# Mutating a minibinder against a WapI family immunity protein

The target is a WapI family immunity protein, or possibly one domain of it, from an unclassified Bradyrhizobium.

Target sequence: MKLASRDGQSLELRILGYEFPHLEAAEYDSNWLVVAGEVRHPKGSWRFTDPCLLTYEVARLASWMDAVADANQWSDDCGFTEPNLEFRMLVSLKQPVLRVYFDLEARPAWAASRTAGEEDLWVEFPMRELDLKSAAQHLRAALAAYPQRASR

Starting binder sequence: DEEEEEEIKVRIKILARRAFRDAIEEMIEEDIDDEEDLKRVFRRKVREALEEEPDLDPPPTREMIKELKKRYEEKLDVKLKRHPRRKRRRRR

Structure prediction before any mutation:
């Protein structure tokens, strides 16, 4: 799944696999997914890899993107159990934007960890430059190889 | 042995994640907005989970537990920052 703006900001997310592929499928912890990200930001580009999303959290992100595309979102924020990523719909004076925030293991080395006094780090995309229906479809396609194994 | 050490690291990571999730649930249910109170809840959840764990052989080291607690306490700080306190128009 890739988001990009005309000003050169971008985020690509990929699912590499289950964090614990050998864990019993009935355990909810078997749902942790290793996520790889590639970010282009005005201050620099970076990559991260972290098991920071659950199967059903990826599915909820896809549903949230569909809802935002239809202006029918149940929340302007889409957060997760672990806070490495957060998606936010922001209404601006000019146009709505989608921001993606990065924290902890999702931050680059040149942006200090969140432990003391650091500023938020995000990339943002004008909504009119995005196709969130397509992004949601790509997330679901990537998720198809990693079905939910246990309820919550 | 290296295989045993890796298995122990996986088990204590799962323990820490469960304690973290349980602390976040309590934060929401009890409307906790203080960093030290939330960390106190989390440390209690970790202690309780360790007491319920089957005997590990070898047991996790104090350093493994300390590193995971520190890591997940940093995650709690981010969650608390991003969890806007509910508006108190009534007692709640």
């Amino acid at each position: 799944m890739k988001l990009a703006s005309r000003d050169g900001q971008s985020l690509e997310l990929r699912i590499l696999g289950y964090e614990f592929p050998h864990l019993e499928a009935a355990e909810y912890d078997s749902n942790w997914l290793v996520v790889a990200g590639e970010v282009r930001h005005p201050k620099g580009s970076w990559r991260f890899t972290d098991p920071c999303l659950l199967t059903y959290e990826v599915a909820r992100l896809a549903s949230w993107m569909d809802a935002v595309a239809d202006a029918n979102q149940w929340s302007d924020d889409c957060g997760f159990t672990e806070p490495n990523l957060e998606f936010r719909m922001l209404v601006s004076l000019k146009q709505p934007v989608l921001r993606v925030y990065f924290d902890l293991e999702a931050r680059p080395a040149w942006a200090a960890s969140r432990t003391a006094g650091e500023e938020d780090l995000w990339v943002e995309f004008p909504m009119r430059e995005l196709d969130l229906k397509s992004a949601a479809q790509h997330l679901r396609a990537a998720l198809a190889a990693y079905p939910q194994r246990a309820s919550r | 042995d290296e295989e045993e050490e890796e298995e122990i690291k996986v088990r204590i990571k799962i323990l820490a994640r469960r304690a973290f999730r349980d602390a976040i649930e309590e934060m929401i249910e009890e409307d906790i907005d203080d960093e030290e109170d939330l960390k106190r809840v989390f440390r209690r959840k970790v202690r309780e989970a360790l007491e319920e764990e089957p005997d590990l052989d070898p047991p996790p080291t104090r350093e493994m537990i300390k590193e995971l607690k520190k890591r997940y306490e940093e995650k709690l700080d981010v969650k608390l920052k991003r969890h806007p306190r509910r508006k108190r128009r009534r007692r709640r």

The structures here are computed models, so read every effect on binding as a prediction, not a measurement.

## A19M + R85Y + R89K

With the starting binder as the current lead, what do A19M + R85Y + R89K do?

Prediction: The variant scores far below the lead. None of these positions holds a steady target contact before or after. Elsewhere, binder Y72 loses target E82, and binder K75 loses its salt bridge to target E105. The contacts do not show which mutation is responsible.

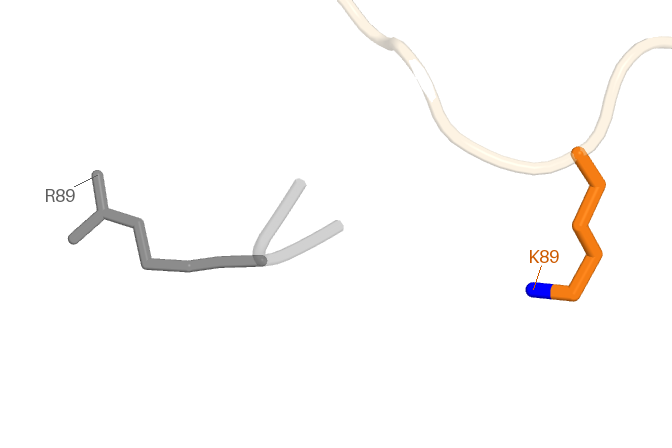
R89K, with the old binder laid onto the new pose, old side chain gray and new orange; target residues, blue in close-ups, are too distant to appear. These views use one predicted model apiece and draw its polar contacts as dashes; the text follows the consensus of the predictions, so the two can differ.

## K13Y + R71A

How does the binder fare with K13Y + R71A?

Prediction: Binding is predicted to be greatly impaired. Binder Y13 hydrogen-bonds to target E19 and rests against target F20, but lacks the charge that paired lysine with E19. Alanine at 71 gives up a salt bridge to target E105, and binder Y72 loses target E82. The new aromatic contact apparently cannot offset these losses.

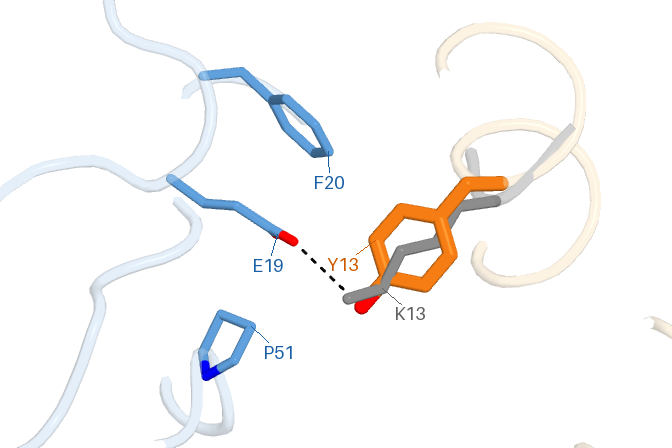
K13Y with target E19, F20 and P51.

## I14N + R17F + E74N

What follows from I14N + R17F in helix 1 and E74N in helix 3?

Prediction: This variant falls far below the lead, with no reliable bound arrangement. In the lead, binder R17 forms salt bridges to target E19 and E82, lies against W32 and hydrogen-bonds to the P51 backbone. Phenylalanine cannot make those polar bonds. Binder I14, against target F20 and D29, and binder E74, against target T115, also change, so the cause may be shared.

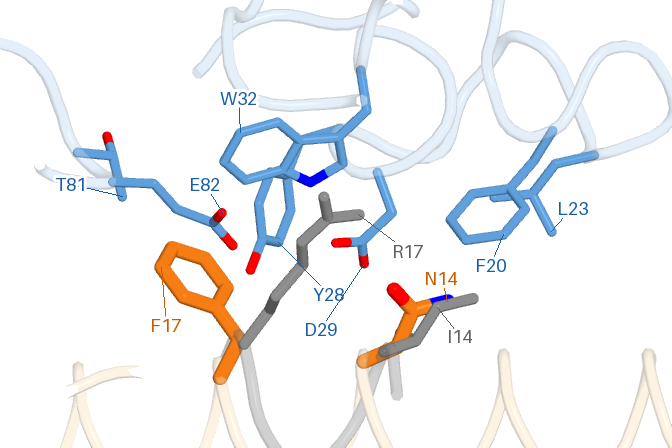
R17F + I14N laid onto the earlier pose, near target F20, D29, W32 and E82.

## R21S + R71I

What if two binder arginines change through R21S + R71I?

Prediction: The pair is expected to impair binding. Binder R21 lies against target Y28 and hydrogen-bonds to it, whereas the short serine only grazes target T81. Isoleucine at 71 cannot keep the salt bridge to target E105. Either loss could matter.

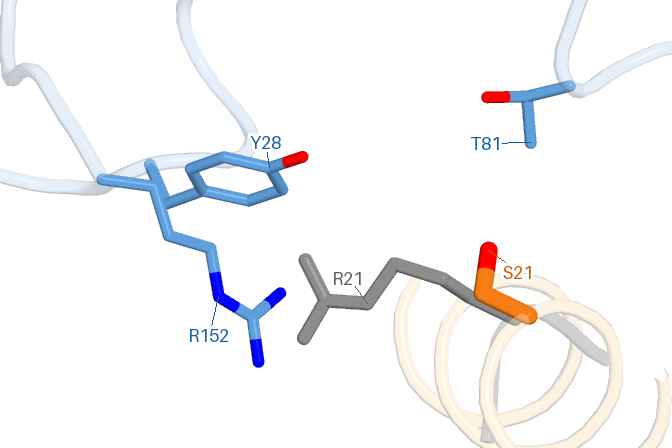
R21S with target Y28, T81 and R152.

## K75Q + K79S

How do K75Q + K79S, a turn apart on helix 3, compare with the lead?

Prediction: They score far below it. Binder Q75 still touches target E82, P83 and L104, but loses lysine's salt bridges to E82 and E105 and its hydrogen bond to N84. Binder S79 no longer reaches the target F80 backbone. New salt bridges elsewhere, including binder R71 to target E82, apparently do not compensate.

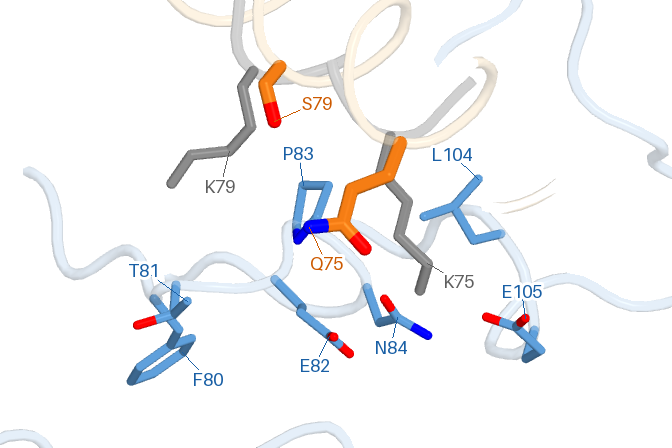
K75Q + K79S beside target residues F80 through N84, L104 and E105.

## R17H + E25K + Y72F

What is the effect of R17H + E25K + Y72F?

Prediction: Modeled binding is severely impaired, and the binder's placement becomes uncertain. Histidine is shorter than arginine and usually neutral, so it probably cannot link target E19 and E82. Binder F72 also lacks the hydroxyl available for tyrosine's hydrogen bond to target E82. Binder E25 has no steady contact in the lead.

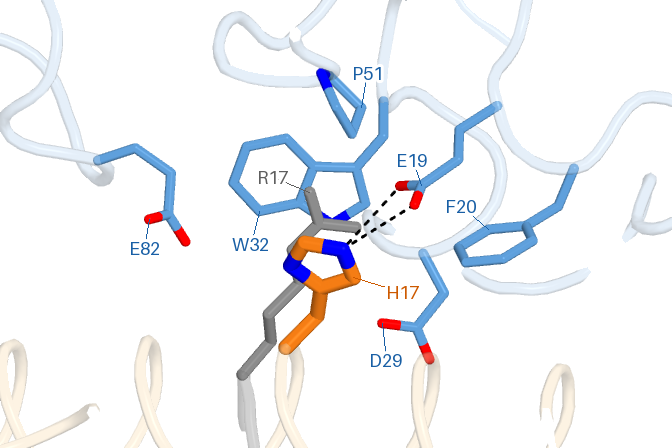
R17H among target E19, W32, P51 and E82.

## R21L + K79F

Where do the hydrophobic mutations R21L + K79F leave the design?

Prediction: It scores below the lead. Binder L21 leaves target Y28 for R152. Binder F79 only brushes target F80, T81 and P83, losing lysine's hydrogen bond to the F80 backbone. Hydrophobic bulk seems a poor substitute for hydrogen bonding here.

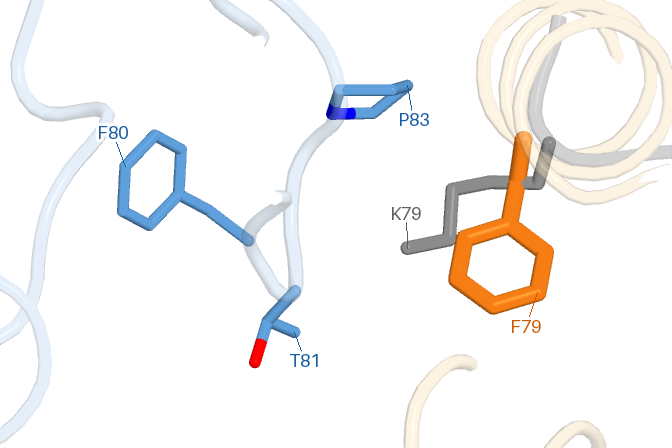
K79F with target F80, T81 and P83.

## R17Q + K81Y

What happens with R17Q + K81Y?

Prediction: The variant lands far below the lead, without a trustworthy binding position. Glutamine can hydrogen-bond but cannot form salt bridges to target E19 and E82. Binder K81 only skims target R114 in the lead, making position 17 the likelier cause.

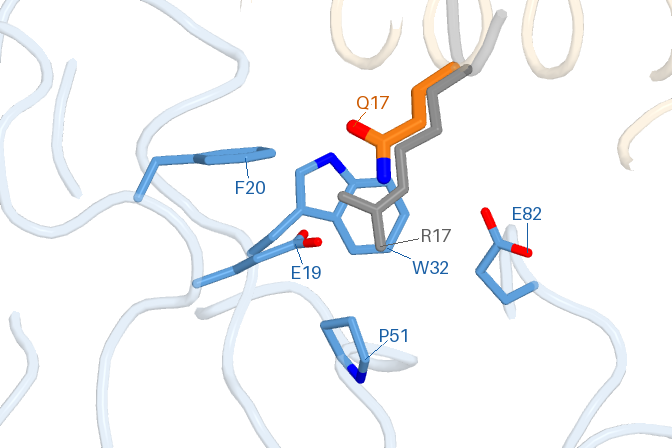
R17Q with target E19, F20, W32, P51 and E82.

## F20M + R71K + R82N

How does the design respond to F20M + R71K + R82N?

Prediction: These mutations are predicted to impair binding. Binder M20 meets target T81 more loosely than phenylalanine does, and binder K71, though still positive, scarcely reaches target E105. Binder N82 keeps touching target E86 and avoids a like charge near R88, but loses Y101 and the salt bridge to D103. Binder Y72 also loses target E82, so no single cause stands out.

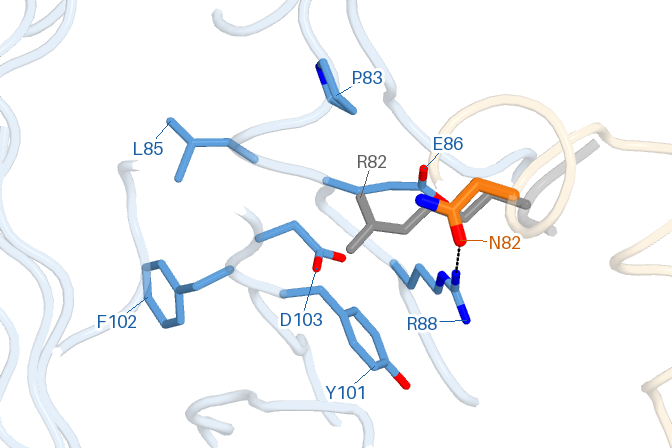
R82N near target E86, R88, Y101 and D103.

## R17K + F20G

What do R17K + F20G, both in helix 1, do?

Prediction: A steep drop below the lead follows, and no dependable pose emerges. Lysine keeps the charge but lacks arginine's flat, branched tip, which may be needed to engage target E19, E82 and P51 together. However, glycine also removes the binder's ring from target T81 and may loosen the helix.

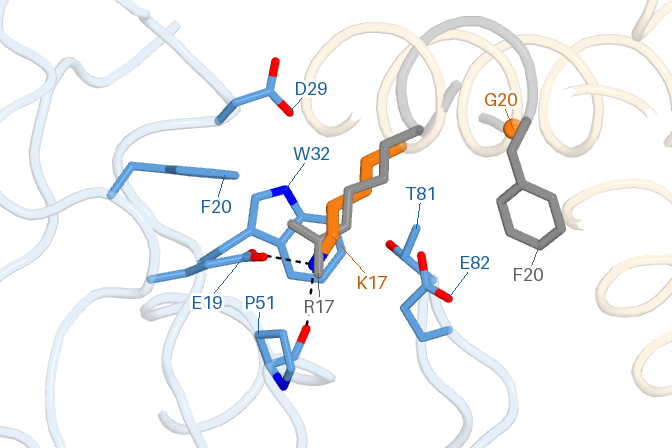
R17K + F20G with target E19, W32, P51, T81 and E82.

## I14V + R21A

What comes of shortening two side chains with I14V + R21A?

Prediction: Computed binding is greatly impaired. Binder V14 retains isoleucine's contacts with target F20 and D29, but binder A21 loses target Y28. Binder R18 also loses its salt bridge to target D29, and binder Y72 its close fit against target E82. The contacts implicate position 21 more than 14, without isolating it.

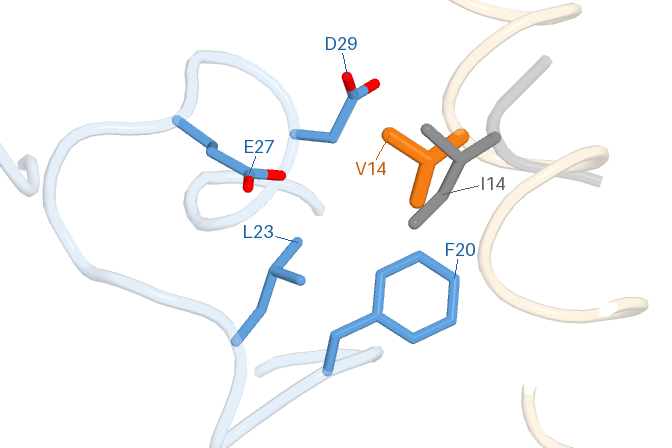
I14V with target F20, L23, E27 and D29.

## M64Y + R85Y

How do two tyrosines in helix 3, M64Y + R85Y, affect the design?

Prediction: The variant scores above the lead and replaces it, so both mutations carry forward. Neither position contacts the target steadily before or after. Binder F20 gains contact with target E82, while binder K75 loses some but keeps its salt bridge. These shifts do not explain the gain. R85Y also appears in the very first variant, a reminder that a combination's result need not apply to each member.

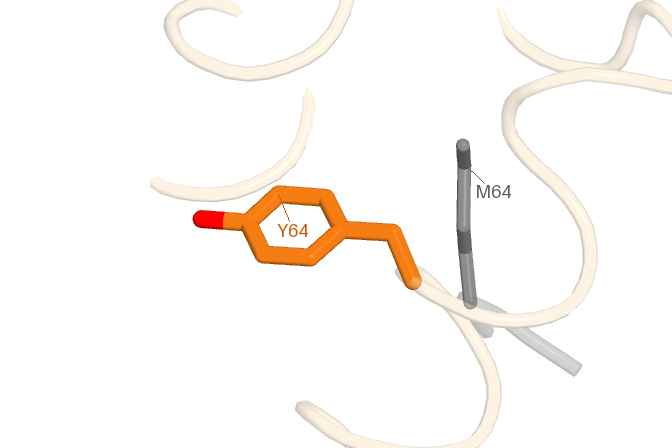
M64Y, with no target residue near enough to draw.

## E74A + K79Q

What do E74A + K79Q do to this lead?

Prediction: The two score about level, and the lead stays. Binder position 74 only grazes target L104 either way. Binder Q79 keeps lysine's contacts with target P83 and the F80 backbone, and adds a hydrogen bond to the T81 backbone. Hydrogen bonding therefore seems sufficient here without a charge.

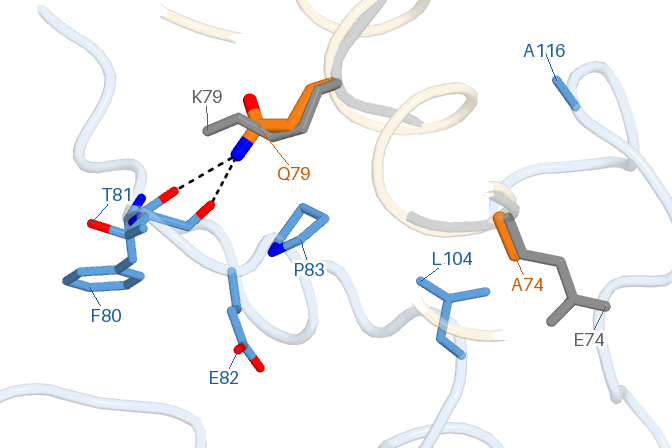
K79Q + E74A with target F80, T81, P83 and L104.

## R17M + K75Y + K81R

How does R17M + K75Y + K81R compare?

Prediction: It scores far below the lead, with its pose unresolved. Methionine at 17 and tyrosine at 75 remove the positive charges that pair with target E19, E82 and E105, a plausible cause. K81R keeps the charge at a binder position that now pairs with target D120.

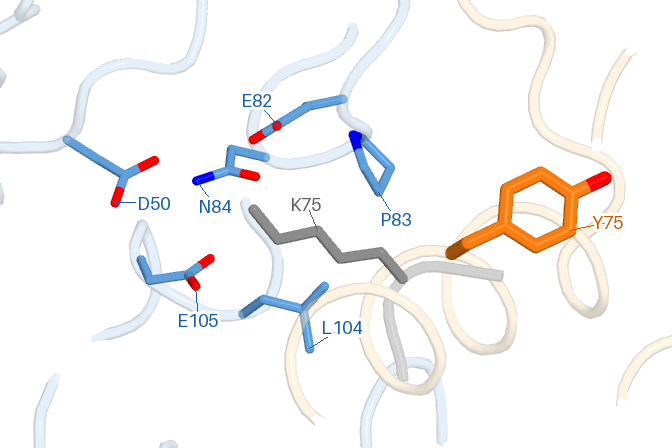
K75Y laid onto the earlier pose, near target E82, P83, L104 and E105.

## R17Y + R21N

What is the result of R17Y + R21N?

Prediction: Binding is expected to be badly impaired, and the model gives no convincing complex. Tyrosine at 17 might lie against target W32 but cannot balance the charges of E19 and E82. Asparagine at 21 may be too short to maintain arginine's contact with target Y28.

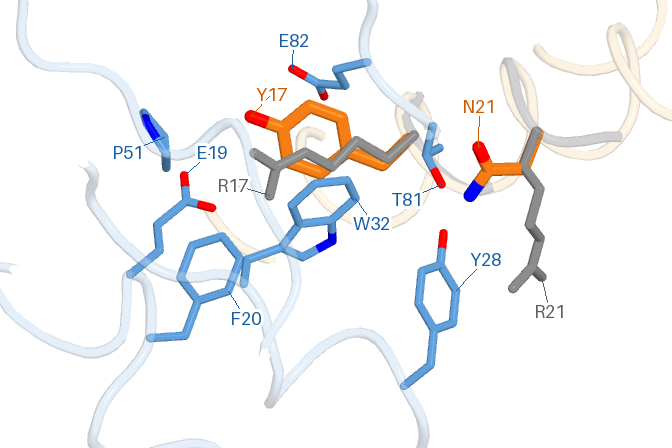
R17Y + R21N laid onto the earlier pose, near target E19, Y28, W32 and E82.

## K13H + R17V + V78W

What happens when K13H + R17V joins V78W?

Prediction: The score sits far below the lead's, again without a reliable placement. The helix 1 mutations remove both binder charges that pair with target E19. Tryptophan may also crowd the spot where binder V78 nestles against target P83, D103 and L104.

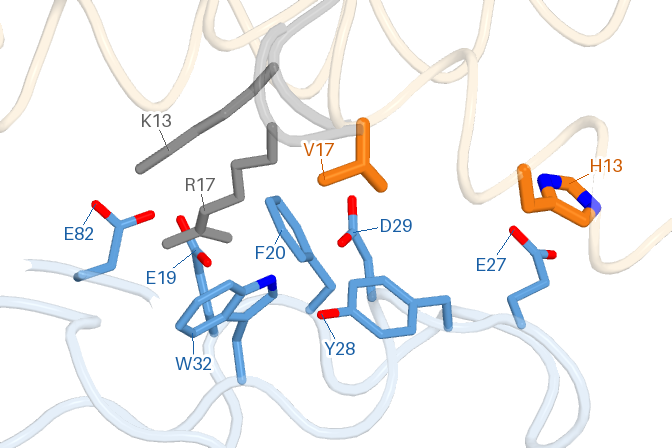
R17V + K13H with target E19, F20, W32 and E82.

## F20Y + K79Q + P84K

How does the binder fare with F20Y + K79Q + P84K?

Prediction: This variant is predicted to improve binding and becomes the current lead. Binder Y20 keeps a ring against target T81 and adds a hydrogen bond to its backbone. Binder Q79 bonds to the target F80 and T81 backbones. Binder position 84 has no steady contact either way, but replacing proline may steady helix 3. Nearby, binder R82 gains target P83 and loses its salt bridge to D103. No mutation can be credited alone.

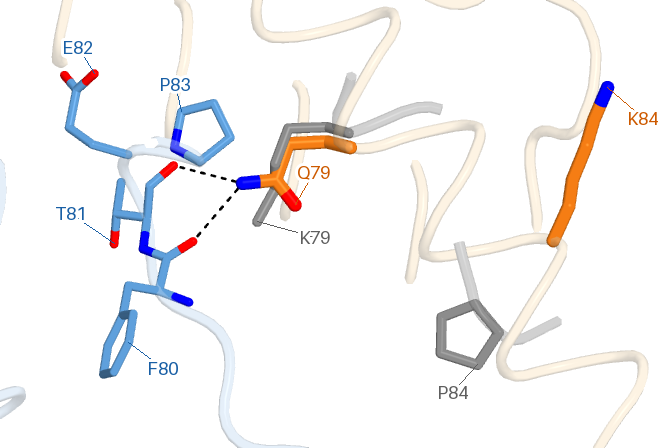
K79Q + P84K with target F80, T81, E82 and P83.

## V10E + R18N

What do V10E + R18N do in helix 1?

Prediction: The variant scores far below the lead. In the lead, binder V10 rests against target F20, and binder R18 forms salt bridges to target E27 and D29. The variant adopts a different pose, with binder E10 paired to target R88 and binder N18 just brushing target R114. Adding a charge at a hydrophobic contact while removing one beside acids probably disfavors the original arrangement.

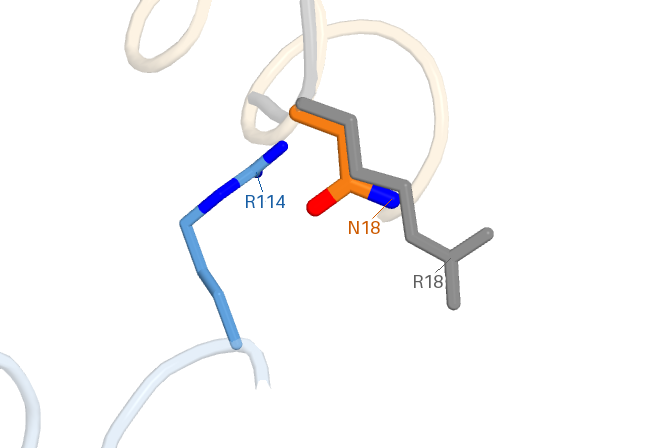
R18N near target R114, with the old binder laid onto the new pose.

## The resulting design

The best design overall carries F20Y + M64Y + K79Q + P84K + R85Y. It scores above the starting binder, and its interface is modeled with confidence.

Final binder sequence: DEEEEEEIKVRIKILARRAYRDAIEEMIEEDIDDEEDLKRVFRRKVREALEEEPDLDPPPTREYIKELKKRYEEKLDVQLKRHKYRKRRRRR

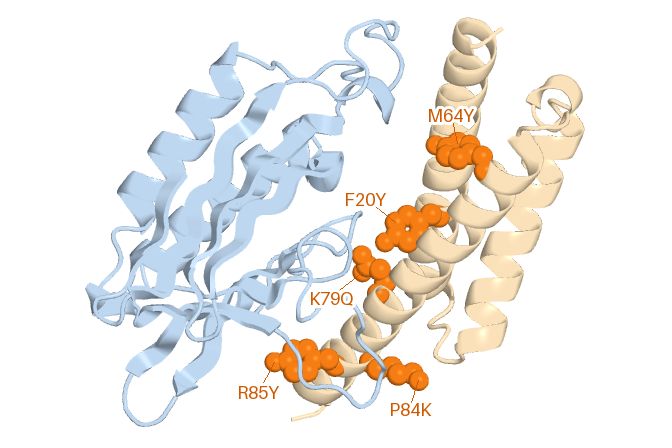
The final complex, with the target pale blue, the binder pale orange and the side chains that differ from the start as orange spheres.

## What this target wants from a binder

The predictions favor positive side chains facing the target's acidic residues, although every inference rests on combined mutations. The clearest case is binder R17, which links target E19, E82, W32 and P51: every variant replacing it loses a reliable pose, even with lysine. Around it, binder K13 pairs with target E19, binder R18 with target E27 and D29, and binder R71 and K75 with target E105, with K75 also reaching E82.

The models also favor hydrophobic side chains at binder 10 and 14 against target F20, a compact valine at binder 78 against target P83, and a long arginine at binder 21 against target Y28. Hydrogen-bond donors suit the target's F80 to E82 loop: tyrosine at binder 20 and 72, and glutamine or lysine at binder 79. In the final model, binder K81, R82, R86 and R89 extend the charge pairing to target D120, E86, D76 and D77, though R86 and R89 have little testing behind them.

The predictions argue against removing the paired positive charges, shortening binder R21, placing serine or phenylalanine at binder 79, or putting an acid at binder 10.